Designing an antibody Fv against a Streptomyces DUF4279 protein

The binder covered a surface with two parts on its target, a DUF4279 domain-containing protein from Streptomyces. One was a set of strands bearing acidic, aromatic and aliphatic side chains. The other was a loop mixing hydrophobic and basic residues.

Target sequence: MIEIAQITSLLGIDPDRTVAVGQVPSGSVLRKPASRNTWQIIESGDDSADVDEMLRRICGRLGPVREEIRSLRNAGCEVMVSVIQYLAAADRTGPGFSMDSATLEFISFVGAELDVDQYVIE

Starting Fv: VH: EVQLQESGPGLVKPSETLSLTCTVSGFKVKFRTLSWVRQPPGKGLEWLGVMDYDDDTAYNSVFKSRLTISKDNSKNQVSLKLSSVTAADTAVYYCARLAEGLNFFAYWGQGTLVTVSS VL: DIVLTQSPDSLAVSLGERATINCRASESLELDDIILLHWFQQKPGQPPKLLIYRGSKRASGIPDRFSGSGSRTDFTLTISSLQAEDVAVYYCHQLYSGPQTFGGGTKVEIK

Backbone model:
Amino acid sequence: MIEIAQITSLLGIDPDRTVAVGQVPSGSVLRKPASRNTWQIIESGDDSADVDEMLRRICGRLGPVREEIRSLRNAGCEVMVSVIQYLAAADRTGPGFSMDSATLEFISFVGAELDVDQYVIE
Amino acid sequence: EVQLQESGPGLVKPSETLSLTCTVSGFKVKFRTLSWVRQPPGKGLEWLGVMDYDDDTAYNSVFKSRLTISKDNSKNQVSLKLSSVTAADTAVYYCARLAEGLNFFAYWGQGTLVTVSS
Amino acid sequence: DIVLTQSPDSLAVSLGERATINCRASESLELDDIILLHWFQQKPGQPPKLLIYRGSKRASGIPDRFSGSGSRTDFTLTISSLQAEDVAVYYCHQLYSGPQTFGGGTKVEIK
């Protein structure tokens, strides 16, 4: 098992959030001890935030260490990009989002899975 | 479109094991938290247990000794096994998915009735 | 485990009048100013349907006659003008602790 401190040391980047094995993740609905180490970089925005801009920010932060991330992937870490959107009910046309070629190239290079989760709210 | 569908035998004999499968589409179970909830006829909702994205489980203490929840990421399924059933286990069984960003179970299957009878 | 106590067990209300349902939790359901108490409606033969999440927010497509209020341990679901389609059983549900629990339900009928 790769330790959180080893990830931080390898990447030279402080994570925005970590969860160590045995910890109960902050904000977790289930409030149970984690069985895996988690190391995260997070970009977030308000109702007007552009998803592709946030993806570009993540790529800007992590792009210089893409080789190191790929080596973690090859060593057995799971790499994932998660997009979470809260969509207004009045906005039923589906605003969508886009990703530029640099973002797609980064995701592919590090072997990441992309997961998109959208919620329609009032 | 997010969909959940429970399936399994409608009739189970006392003392045997009830086995149900929740097959989902529109999301991957690998990334999500799913619960099993049941409702005996004419009664309220009973939470049975949960399988989270880390493959960790938590069970209702009443059922913990008889209950196993498992998942199969390749088939996009979460399964329930309840051993040593009695007539008290007759219920509609639901699977439900957590809306992770909103902290509620927004997506439910239609439910499947399991009757425990000789 | 957190116990949710709903009252009343059943309620008969005339069309167009207010229905009020209470849920009391054995522990506070607030986490960092987020209320982890939700309300579901269930009609016969159907799965539960989310009405109100996080104490007071209406789910998508829910009419504004449904409202939720309360904090910490005491929560209320209000139907301001009961319609015939609102005949159902209503459940509160908590996600604050790992063993999730439901209230016992409140059956709402037309008087």

All structures and outcomes here came from computation, and none was measured in an experiment. Numbering runs sequentially along each chain, and binder residues carry the label VH or VL. Each variant was built on the best design so far, called the baseline, and compared with it.

VL L95F, in CDR-L3, ranked far worse than the starting design. The leucine had rested against target V29, and the variant could not be placed reliably on the target. The larger, rigid ring may not have fitted there.

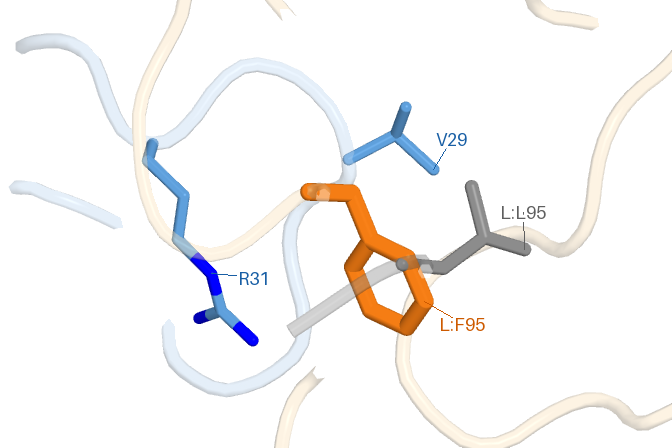
VL L95F is shown with target V29 and R31, with the old side chain gray, the new one orange and target residues blue. The close-ups each come from a single predicted structure, whose polar contacts are dashed; the discussion ignores those that don't recur across predictions.

VH L102V, in CDR-H3, was strongly disfavored by the calculation. The leucine had packed against target Y86, Y119 and I121, and no dependable pose emerged with valine. Although also hydrophobic, valine is shorter and branches nearer the backbone, so it probably covered this patch poorly.

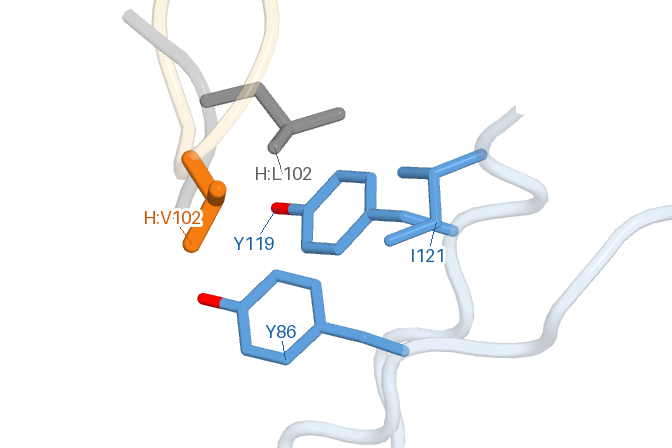
VH L102V is shown with target Y86, Y119 and I121.

VH L102P/N103K came out far behind in the prediction, with an uncertain binding geometry. VH N103 had made no steady contact, so suspicion fell on the proline, which removed the same leucine and constrained the backbone. The two effects were not separated, however.

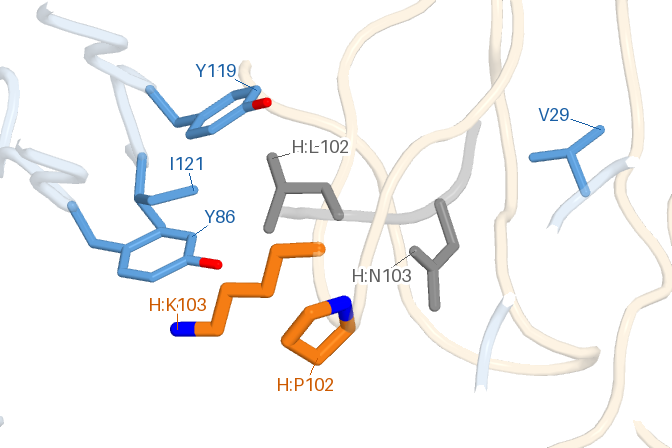
VH L102P/N103K is shown with target V29, Y86, Y119 and I121.

VH G101L with VL G98T ranked worse and gave no trustworthy complex. The backbone of VH G101 had hydrogen-bonded to target Y86 and Y119, while VL G98 in CDR-L3 had only grazed target L30 and R31. A side chain at either glycine could have crowded the interface or reshaped its loop.

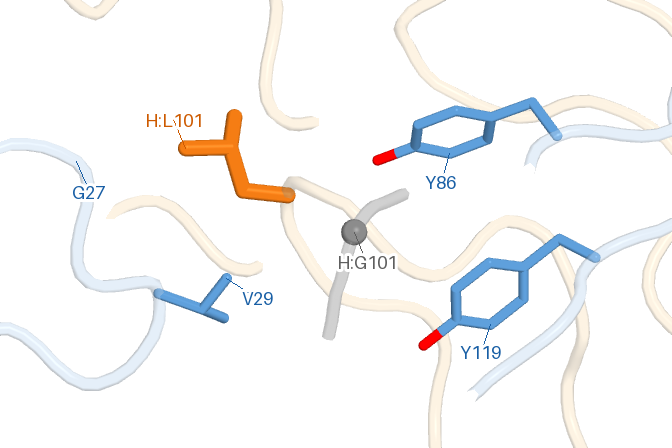
VH G101L, laid onto the earlier design's pose, is shown with target G27, V29, Y86 and Y119.

VH D56E/N103Y was predicted to be tolerated, without an advantage. In CDR-H2, the glutamate kept a hydrogen bond to target S35 but lost the aspartate's bond to that residue's backbone and its packing against target K32. The tyrosine reached target G27, while VH G101 lost its bond to target Y86. Gains and losses may have cancelled, and the starting design remained the baseline.

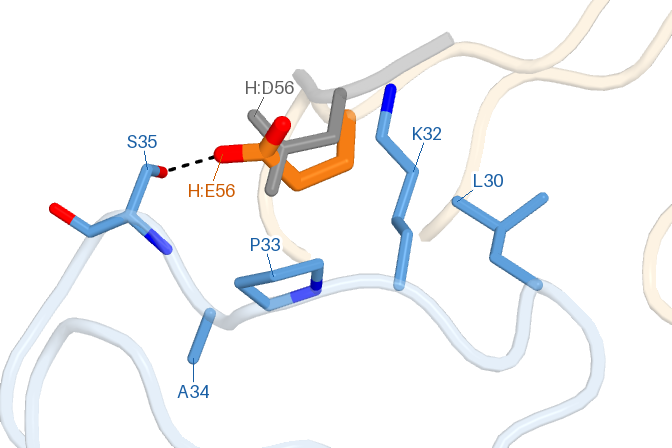
VH D56E is shown with target L30, K32, P33, A34 and S35.

VH R32Y/A58V ranked better and became the baseline. In CDR-H1, the arginine's salt bridges to target D115 and D117 gave way to a tyrosine that hydrogen-bonded to both and packed against them. In CDR-H2, the alanine had scarcely reached target K32, whereas valine settled against target L30. Added packing plausibly made up for the lost charge pairing, though neither mutation could be credited alone.

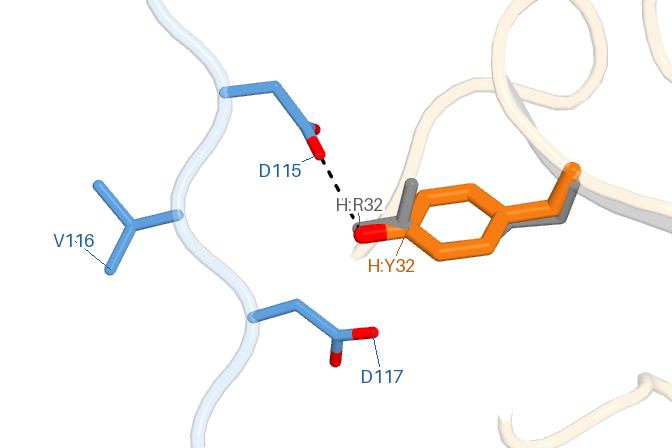
VH R32Y is shown with target D115, V116 and D117.

VH D54N, in CDR-H2, was predicted to improve binding and was carried forward. Asparagine gave up the salt bridge to target R36 but kept the packing there and the backbone hydrogen bond to target S35. Elsewhere, VH N103 gained a hydrogen bond to the backbone of target G27. A neutral amide costs less to withdraw from water than a carboxylate, which may explain why the salt bridge was dispensable.

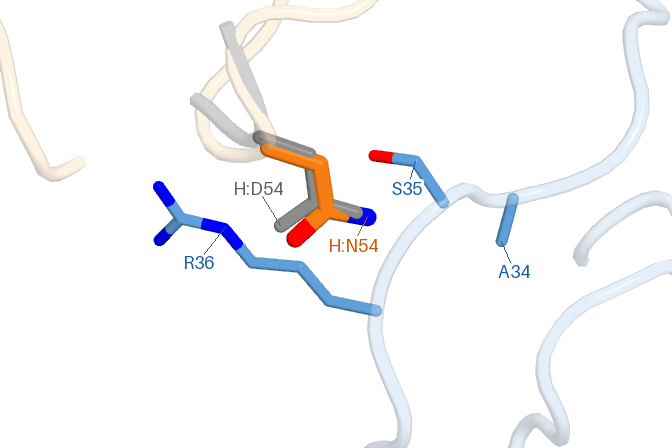
VH D54N is shown with target A34, S35 and R36.

VH N103R ranked about level with the baseline and was not kept. Arginine preserved the bond to the backbone of target G27 and added packing there, while VL L95 lost a backbone hydrogen bond to target R31. The extra reach apparently brought no net benefit.

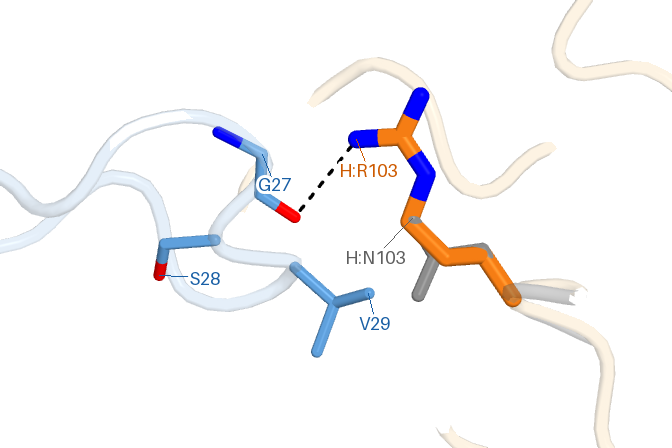
VH N103R is shown with target G27, S28 and V29.

VH K30E/T57G was predicted to impair binding severely, and no convincing pose was found. VH K30 in CDR-H1 had formed a salt bridge with target E113, and the backbone of VH T57 in CDR-H2 had hydrogen-bonded to target K32. Repulsion between glutamates, a loop loosened by glycine, or both could have been responsible.

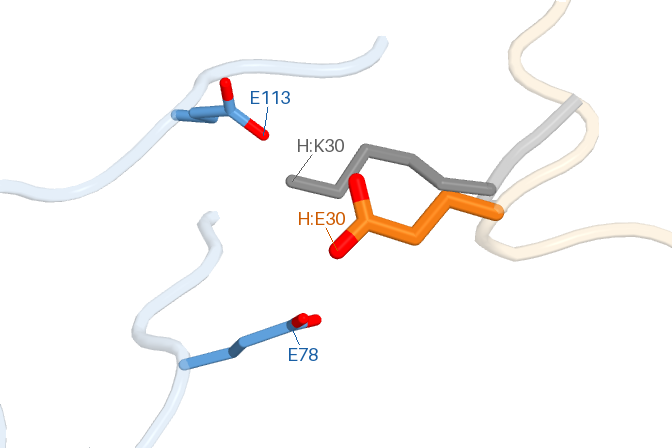
VH K30E, laid onto the earlier design's pose, is shown with target E78 and E113.

VH Y107F with VL L31N came out about even, leaving the baseline unchanged. In CDR-H3, the tyrosine had only brushed target Q118 and Y119, whereas phenylalanine packed against the latter. Target Y119 also gained a hydrogen bond with VH R97 and lost that with VH G101, perhaps an even trade. VL position 31, in CDR-L1, stayed in marginal contact with target R31.

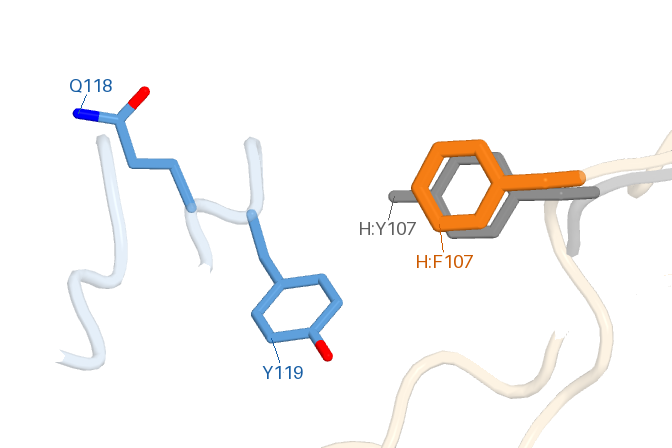
VH Y107F is shown with target Q118 and Y119.

VH Y53S with VL Y96K came out ahead in the prediction, and both mutations joined the baseline. VH position 53, in CDR-H2, only skimmed target R36 before and after. VL position 96, in CDR-L3, kept its backbone hydrogen bond to target R31, and VL L95 lost its packing against target V29. These contacts did not explain the gain.

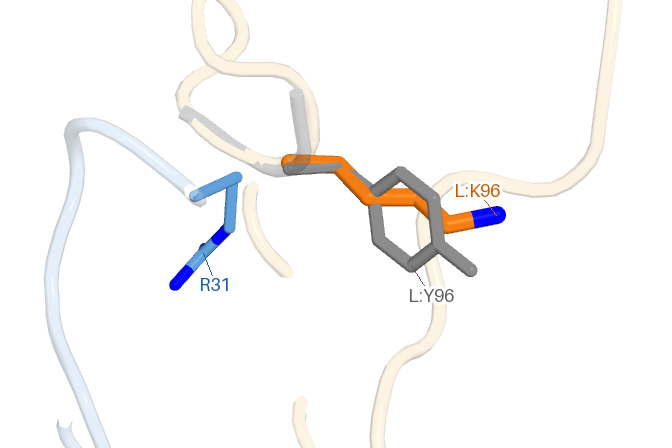
VL Y96K is shown with target R31.

VH K30P made little difference to the ranking and was not adopted. Proline lost the salt bridge to target E113 and hardly touched target M80. Around it the interface adjusted: VH K28 gained a backbone hydrogen bond to target D115, and VH F31 and D56 gained packing against target S82 and S35, respectively. Meanwhile, VH N54 lost its bond to target S35, and VL S60 its packing against target V120. The lysine was thus replaceable, suggesting that its loss alone did not account for the result of VH K30E/T57G.

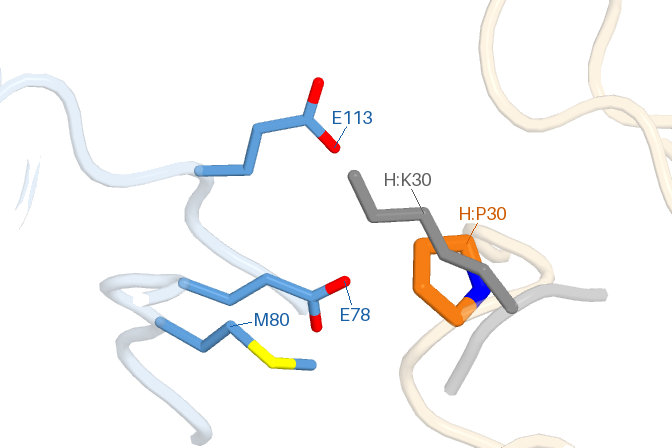
VH K30P is shown with target E78, M80 and E113.

VH Y32K/D56F ranked far worse. Lysine restored salt bridges to target D115 and D117 but lacked the tyrosine's packing. Phenylalanine lay against target K32 and P33 but could not supply the aspartate's hydrogen bonds to target S35. Backbone hydrogen bonds also vanished from VH T57 to target K32, VL G61 to target E122 and VL L95 to target R31. The new contacts seemingly could not repay this wider disruption, whichever mutation caused it.

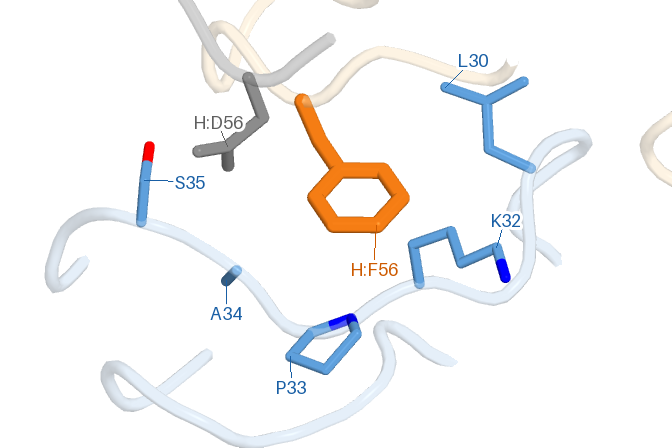
VH D56F is shown with target L30, K32, P33, A34 and S35.

VH V58T was disfavored by the calculation. Valine had packed against target L30, while threonine made only glancing contact with target L30 and K32, although VL L95 regained its packing against target V29. Since threonine is shaped like valine, with a hydroxyl in place of a methyl, this single mutation pointed to a preference for a nonpolar side chain.

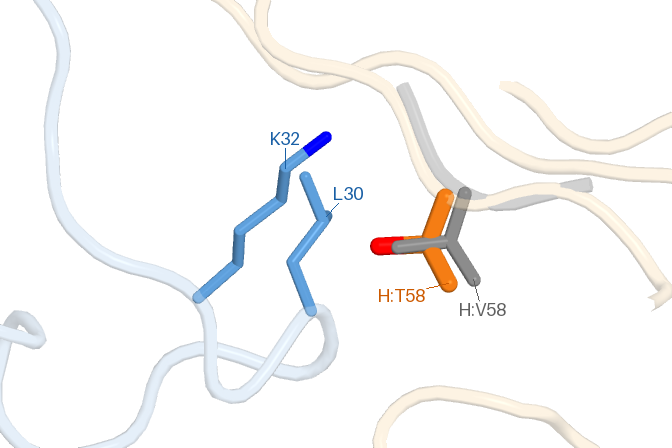
VH V58T is shown with target L30 and K32.

VH F31S/Y32D was predicted to be highly damaging and left the pose unresolved. The phenylalanine had covered target M80, E113 and D115, and the tyrosine target D115 and D117. Removing both rings probably stripped away much of the CDR-H1 packing while bringing a negative charge to an acidic strand.

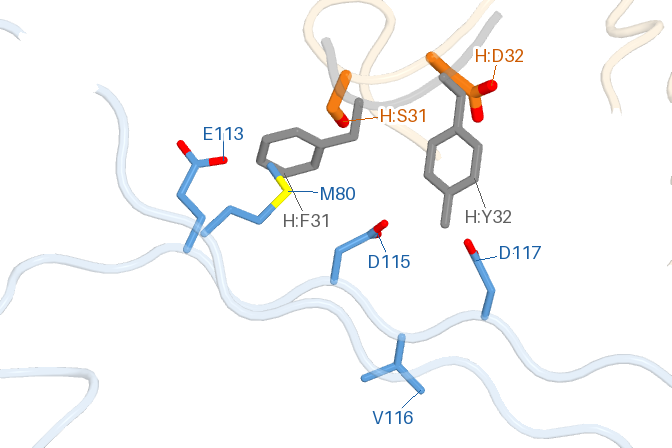
VH F31S/Y32D is shown with target M80, E113, D115, V116 and D117.

VH R97G/G101F, in CDR-H3, came out far behind, again without a reliable complex. The arginine had formed a salt bridge with target D117, and the glycine backbone had hydrogen-bonded to target Y86 and Y119. Both variants that enlarged VH G101 ranked worse, consistent with limited room there, but each included another mutation.

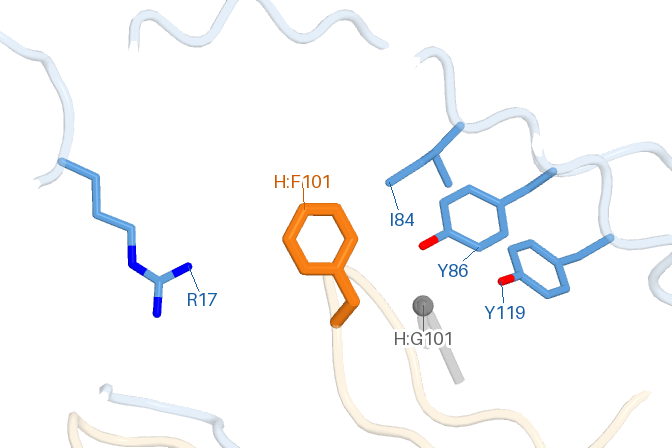
VH G101F is shown with target R17, I84, Y86 and Y119.

The best design overall carried VH R32Y/Y53S/D54N/A58V and VL Y96K. It ranked far better than the start, and its interface was predicted with confidence.

Final Fv: VH: EVQLQESGPGLVKPSETLSLTCTVSGFKVKFYTLSWVRQPPGKGLEWLGVMDSNDDTVYNSVFKSRLTISKDNSKNQVSLKLSSVTAADTAVYYCARLAEGLNFFAYWGQGTLVTVSS VL: DIVLTQSPDSLAVSLGERATINCRASESLELDDIILLHWFQQKPGQPPKLLIYRGSKRASGIPDRFSGSGSRTDFTLTISSLQAEDVAVYYCHQLKSGPQTFGGGTKVEIK

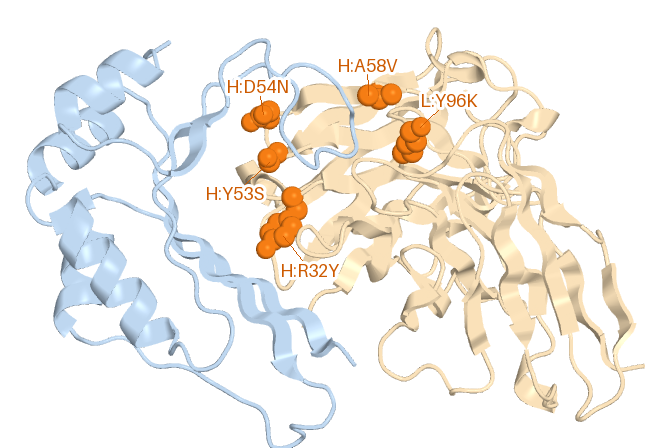
The whole final complex is shown with the target pale blue, the binder pale orange and the side chains that differ from the start as orange spheres.

Along the target's acidic strand, the predictions favored aromatic side chains at VH 31 and 32, covering target M80, E113, D115 and D117, with VH R97 paired to target D117. At target Y86 and Y119, they favored glycine at VH 101 and leucine at VH 102. Against the target loop, they favored nonpolar valine at VH 58 beside target L30, neutral asparagine at VH 54 beside target R36, a hydrogen-bonding side chain at VH 56 for target S35, and leucine at VL 95. VH 30, 103 and 107 allowed some variation.

The clearest changes to avoid, each tested alone, were phenylalanine at VL 95, valine at VH 102 and threonine at VH 58. With less certainty, the paired mutations argued against acidic residues in CDR-H1, bulk at VH 101, and exchanging the hydrogen bonds to target S35 for hydrophobic contact.